# Designing a minibinder against mRNA interferase

Target, mRNA interferase from the Terrabacteria group: MTDDAPSLQRGAIVWVDLDPTAGREQRGTRPALVVSSTDYLSSVRDLAIVVPLTSVDRRWPHHVLVEGERTGLARSSFAMTEQPRTISTTRIARRTGTAGTDTMRHVDQWLRDFLGRGRERL

Starting minibinder: SDEMREYFEQFMNPARLVFQFNDEPPELLERFERMYEAFKADPSSFDIEAFKEVGKRVRHRRFKKVIDAFIEAVQ

Backbone model:
């Protein structure tokens, strides 16, 4: 049973060495969820956009429970969709698993709602 | 308390994103910011009815769910 992830992909769950100047709540290695498209990651291999995870359930609707067949997380963890960050992939200390499709759909919806004009259709 | 201060801060994070990237009246964010500052100075002075009034004017449907979660937690 080897945990083999030869390339980074959307939905990967990773542990990241965060920049010490990023704020007090982000010191040390922290779990995060990769939200960059897999096509982007293939082309621009040194950057990724991630959303940090927390094990603290504060019941925010925009903190999305991370589920999936193989997340590799020891505790229930929540994606803090209001805090997307660009990181250098050299800061990824390890990869532990992958979030499920439903989790990624919910994360995507919150990201779209925060950063775009919402459900723009007509 | 320090936990409620952090909780209010976690409300302000998505609020600032929504108002930065959407067509919400910017005065509403100013009111949320003032309430946050007042809360930090004196948590017992928090005016939930004023918060609800500002929240009713927000049009962004998904952010309204975040507003509702805050109201439920502080009542």
């Amino acid at each position: 049973m080897t945990d083999d992830a030869p390339s980074l992909q959307r939905g990967a769950i990773v542990w990241v060495d965060l920049d010490p100047t990023a704020g007090r709540e982000q010191r040390g290695t922290r779990p995060a969820l990769v939200v960059s498209s897999t096509d982007y990651l293939s082309s621009v291999r040194d950057l990724a956009i991630v959303v940090p995870l927390t094990s603290v359930d504060r019941r925010w609707p925009h903190h999305v429970l991370v589920e999936g067949e193989r997340t590799g997380l020891a505790r229930s963890s929540f994606a803090m969709t209001e805090q997307p960050r660009t990181i250098s992939t050299t800061r990824i200390a390890r990869r532990t698993g992958t979030a499920g499709t439903d989790t990624m759909r919910h994360v995507d919806q919150w990201l779209r709602d925060f950063l775009g004009r919402g459900r723009e259709r007509l | 308390s320090d936990e409620m201060r952090e909780y209010f801060e976690q409300f302000m994070n998505p609020a600032r994103l929504v108002f930065q990237f959407n067509d919400e009246p910017p005065e509403l964010l100013e009111r949320f910011e003032r309430m946050y500052e007042a809360f930090k100075a004196d948590p017992s002075s928090f005016d939930i009815e004023a918060f609800k009034e500002v929240g009713k004017r927000v049009r962004h449907r998904r952010f309204k769910k975040v507003i509702d979660a805050f109201i439920e937690a502080v009542q």

Nothing here was measured experimentally; all structures and binding effects are computational predictions.

## Helix 1 and its surroundings

The P14->A mutant's predicted binding paralleled that of the starting design, so proline stayed. In binder helix 1, P14 had rested against target H62, E82 and F114. The smaller alanine lost H62 but still reached E82 and F114, suggesting that this site could tolerate a little empty space.

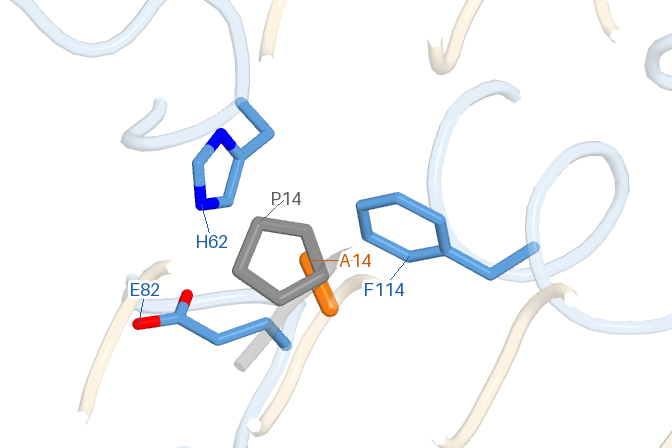
P14->A beside target H62, E82 and F114, with the old side chain in gray, the new one in orange and target residues in blue. Dashes in these pictures mark polar contacts in a single prediction; the description keeps to bonds found in a majority of the models.

As a result of F11->L/F21->L, predicted affinity decreased. These helix 1 rings had leaned on target W60 and L115, respectively, and with leucines the binder could not be placed reliably. Leucine is hydrophobic but lacks a broad aromatic face, which may have mattered at either site.

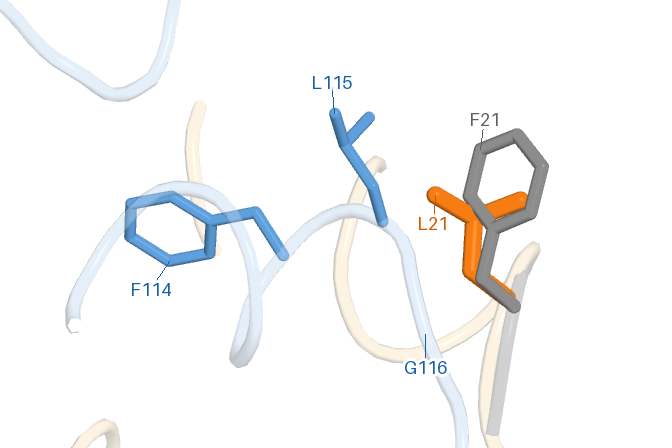
F21->L near target F114, L115 and G116.

The model said R16->Y/I48->L greatly weakened the interface. Neither binder R16 in helix 1 nor I48 in helix 3 had made steady contact with the target, yet the mutant had no dependable binding orientation. The contacts did not explain this, though an effect on the binder's own fold was possible.

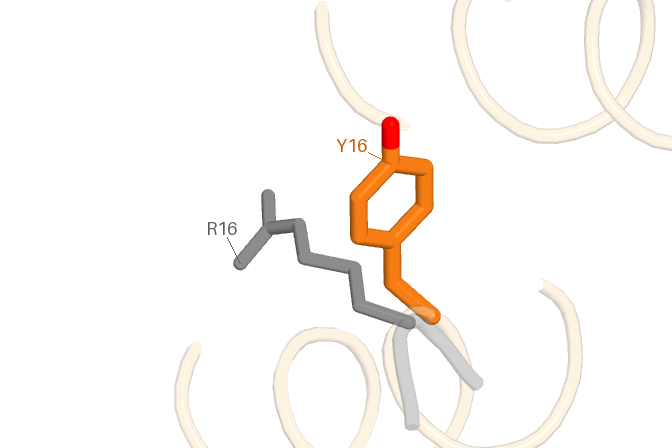
R16->Y, overlaid on the earlier design's pose, with no target residue close enough to draw.

The L17->Y mutant fell far short of the starting design in predicted binding. L17, in helix 1, had nestled against target E82 and F114, whereas the mutant's placement was uncertain. A long, rigid ring may simply have been too much for the space that leucine filled.

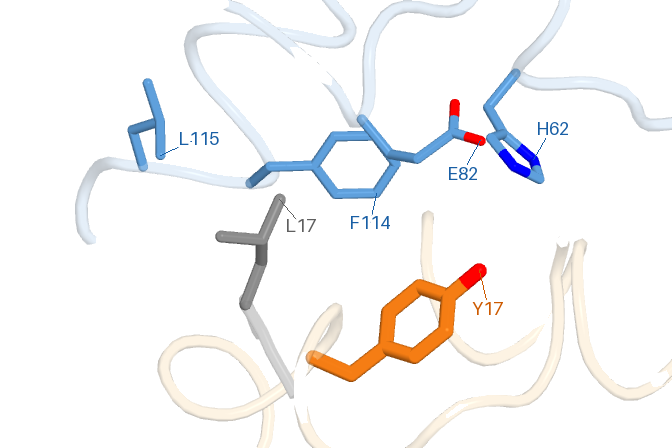
L17->Y, overlaid on the earlier design's pose, among target H62, E82, F114 and L115.

With L17->R/A69->F, computed affinity dropped, and no clear binding mode emerged. Arginine put a charge where leucine had met target E82 and F114, while phenylalanine added bulk where helix 4 had lain against target W60 and P61. Either lost hydrophobic contact or crowding could have been responsible.

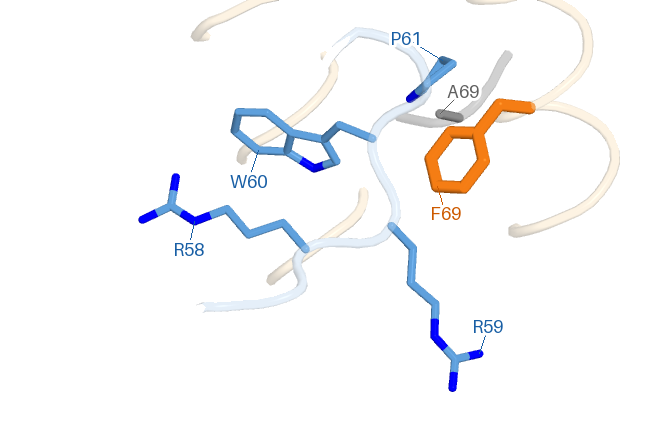
A69->F beside target R58, R59, W60 and P61.

## Contacts along the target's C-terminal stretch

According to the model, D23->E left the interface about as strong as before, and it was not kept. This binder loop residue traded a salt bridge with target R117 for one with R121. A hydrogen bond to the backbone of target D113 also passed from binder H60 to N22. These looked like roughly even exchanges.

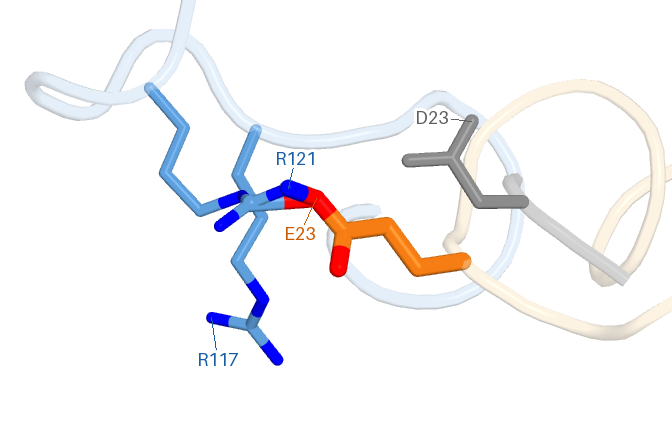
D23->E with target R117 and R121.

The F11->R/F21->Y mutant underperformed the starting design by a wide margin in predicted binding. The original rings had touched target W60 and L115, but the new complex was too uncertain to read. A charge at hydrophobic binder position 11 was a plausible cause, although the substitutions were not separated.

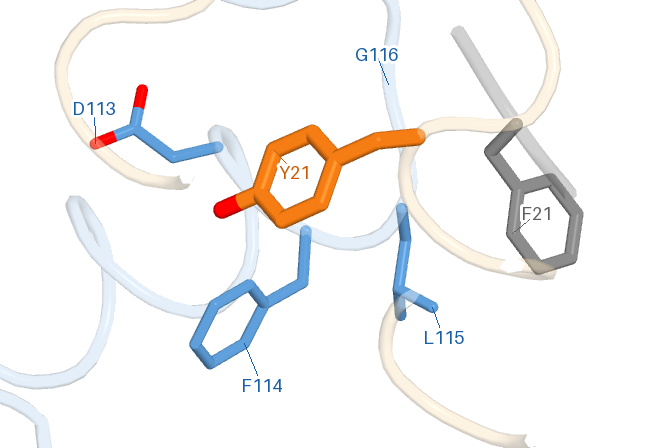
F21->Y, overlaid on the earlier design's pose, near target D113, F114, L115 and G116.

As a result of F21->Y/R62->M, predicted affinity increased, and this became the best design so far. Tyrosine kept the ring contact with target L115. In helix 4, methionine gave up arginine's salt bridge to target D113 but lay along Q109, W110 and D113, a surface that may suit a flexible side chain. Binder L17 also reached target L115, while binder D23 lost its bridge to target R117. Neither substitution could be credited alone.

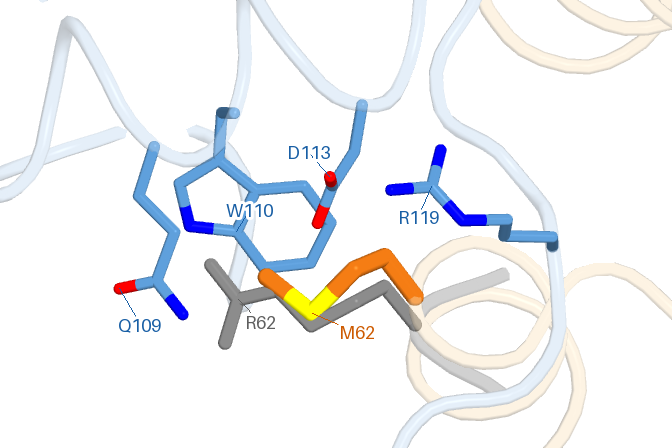
R62->M with target Q109, W110, D113 and R119.

## Helices 1 and 4 across the binding face

The model said Q10->N/M62->N weakened the interface severely. In helix 1, Q10 had hydrogen-bonded to target R58 and W60; the shorter asparagine still touched W60 but made neither bond. Binder N62 gained a hydrogen bond to target D113 and lost contact with Q109. Reduced reach at either position could have explained the decline.

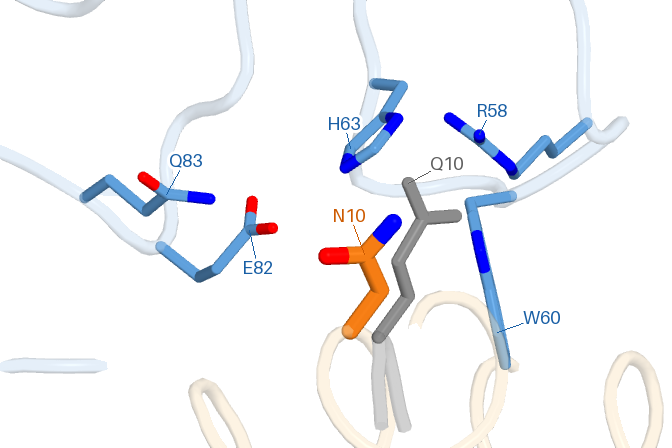
Q10->N near target R58, W60, H63, E82 and Q83.

The E6->D/Y21->W mutant's predicted binding trailed the best design so far. E6, in helix 1, had formed a salt bridge with target R58, which aspartate only grazed. Tryptophan still met target L115. The shortened acid offered the more visible explanation, but a cost from the larger ring could not be excluded.

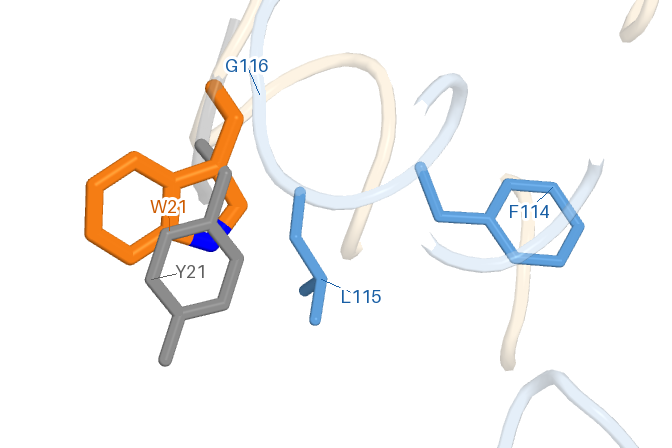
Y21->W beside target F114, L115 and G116.

Following L17->H/R59->L, expected affinity fell sharply, and the binder had no convincing position on the target. Histidine put a polar ring where leucine had contacted target E82, F114 and L115, probably a poor fit. Binder R59, in a loop, had made no lasting target contact, though replacing it could have mattered indirectly.

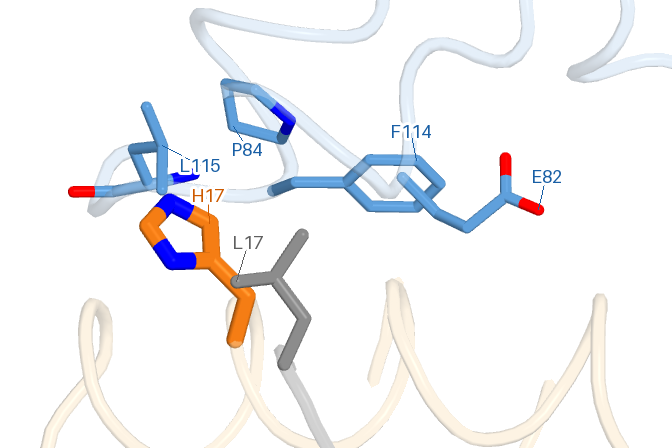
L17->H, overlaid on the earlier design's pose, among target E82, P84, F114 and L115.

In the model, E3->W/M62->Y weakened the interface. Position 3, early in helix 1, only brushed target R58 before and after, and tyrosine met target Q109, W110 and D113 just as methionine had. The larger rings thus found no new partners, while binder Q10 lost its hydrogen bond to target R58, which may have contributed.

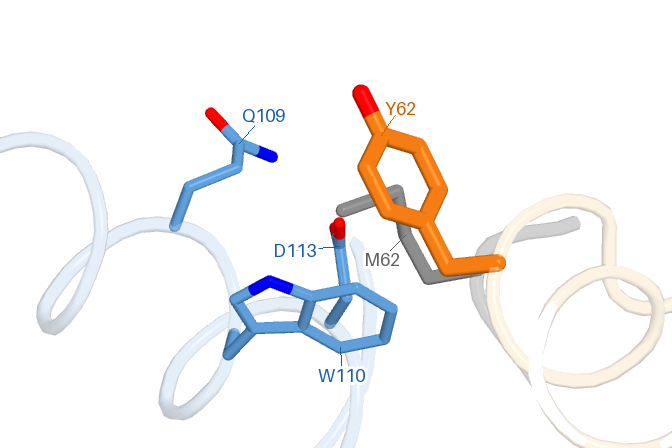
M62->Y against target Q109, W110 and D113.

The N13->Y/P14->L mutant was predicted to bind far less well than the best design so far. In helix 1, N13 had skimmed target E82 and Q83, and P14 had sat against target H62, E82 and F114. Enlarging both left no trustworthy arrangement of the complex, perhaps because the helix could no longer approach closely.

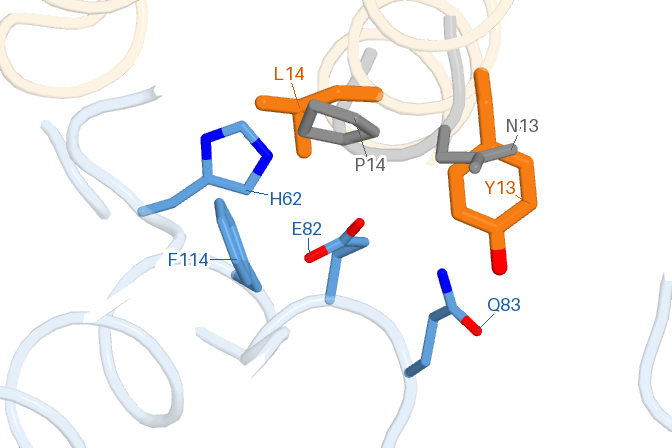
N13->Y/P14->L near target H62, E82, Q83 and F114.

## Around the target's R58 to H62 loop

As a result of Y7->R, predicted affinity rose, and the substitution was carried forward. The helix 1 tyrosine had lain against target R58 and W60. Arginine lost W60 but stayed against R58 and hydrogen-bonded to its backbone, while binder E3 gained a salt bridge to that same residue. These gains apparently outweighed having two positive charges close together, perhaps with help from the binder's nearby acids.

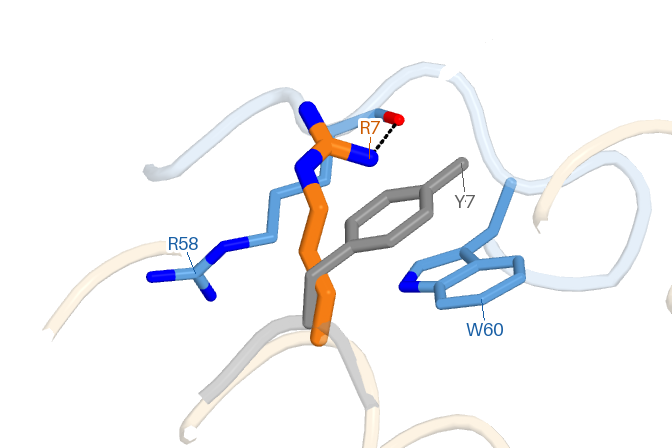
Y7->R with target R58 and W60.

The model said Q10->V/L17->H left a much weaker interface, and the bound geometry was unresolved. Valine cannot make glutamine's side-chain hydrogen bonds to target R58 and W60, and its branching is less favorable in a helix. Histidine again replaced the leucine beside target F114, so either substitution could have done the damage.

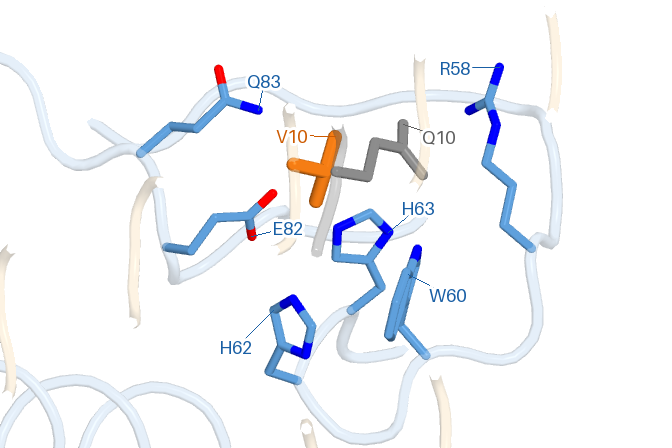
Q10->V among target R58, W60, H62, H63, E82 and Q83.

The Q10->E/M62->R mutant outperformed the best design so far in predicted binding and replaced it. Glutamate, about as long as glutamine, kept the hydrogen bond to target W60 and formed a salt bridge with R58. The restored binder R62 regained its bridge to target D113 while lying against W110. Binder Y21 also reached target F114, although binder E3 lost its bridge to target R58 and binder F11 drew back from target W60. Better charge pairing was a likely reason, with each substitution's share unknown.

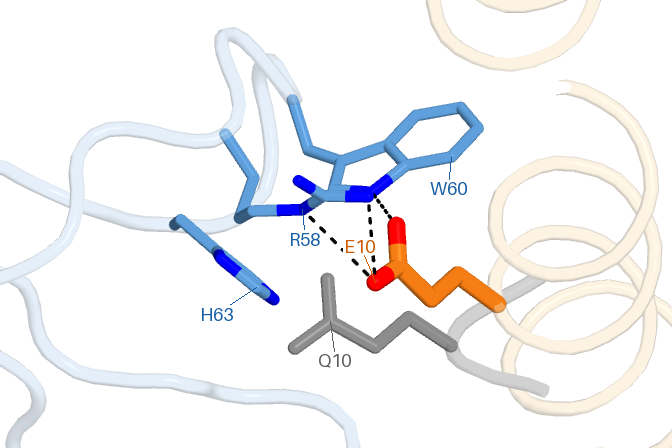
Q10->E beside target R58, W60 and H63.

With P14->Y, computed affinity decreased steeply. Tyrosine kept target H62 and E82 but touched W110 in place of F114. Despite some new contacts elsewhere, binder V18 lost target F114 and binder Y21 lost target L115. The bulky ring seemed to pry helix 1 from that hydrophobic patch, consistent with alanine being tolerated here and the leucine-containing mutant faring poorly.

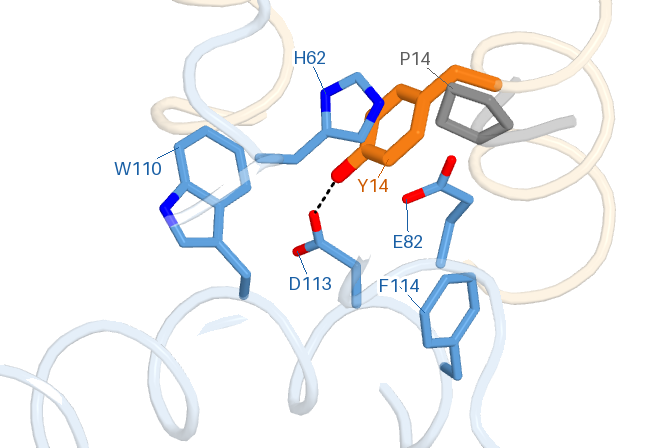
P14->Y among target H62, E82, W110, D113 and F114.

The model indicated that F11->I weakened the interface, so phenylalanine stayed. Isoleucine made fuller contact with target W60, which F11 by then only grazed. However, binder P14, Y21 and K65 lost their respective contacts with target H62, F114 and P61. The local gain may have come at the cost of how the whole binder sat.

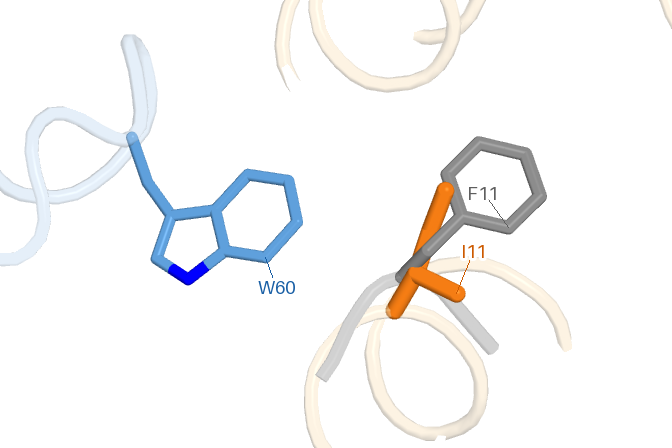
F11->I next to target W60.

## The interface as a whole

The best design overall came from the Q10->E/M62->R mutant. It differed from the start by Y7->R/Q10->E/F21->Y, since position 62 had returned to arginine. It was predicted to bind far better than the starting design, with a confidently modelled interface.

Final sequence: SDEMRERFEEFMNPARLVFQYNDEPPELLERFERMYEAFKADPSSFDIEAFKEVGKRVRHRRFKKVIDAFIEAVQ

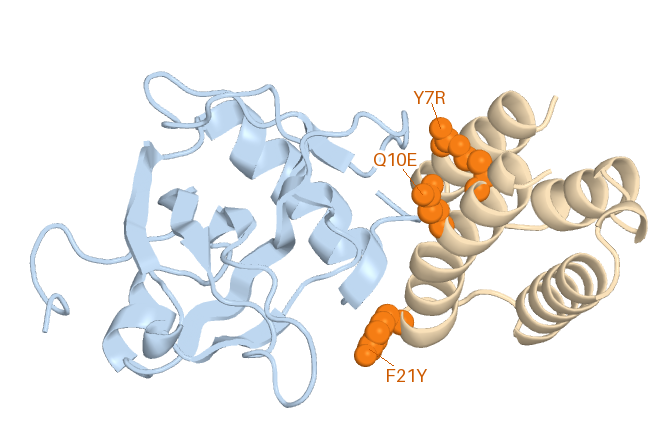
The final complex, with the target in pale blue, the binder in pale orange and side chains that differ from the start as orange spheres.

At target R58 and W60, the predictions favored long polar side chains on the binder: glutamates at positions 6 and 10 to pair with R58, and arginine at 7 to reach its backbone. Binder V66, A69 and F70 provided a hydrophobic surface for target W60, though none was tested alone.

Around target F114 and L115, they favored a compact proline or alanine at binder position 14, leucine at 17 and a single aromatic ring at 21, supported by V18. Against target W110 and D113, a long, flexible arginine or methionine at binder position 62 appeared in the improved designs.

The clearest things to avoid, from single substitutions, were tyrosine at binder position 14 or 17 and isoleucine in place of F11. Paired substitutions also argued, less directly, against shortening positions 6 and 10, making 17 polar, or assuming that residues without target contacts were free to change.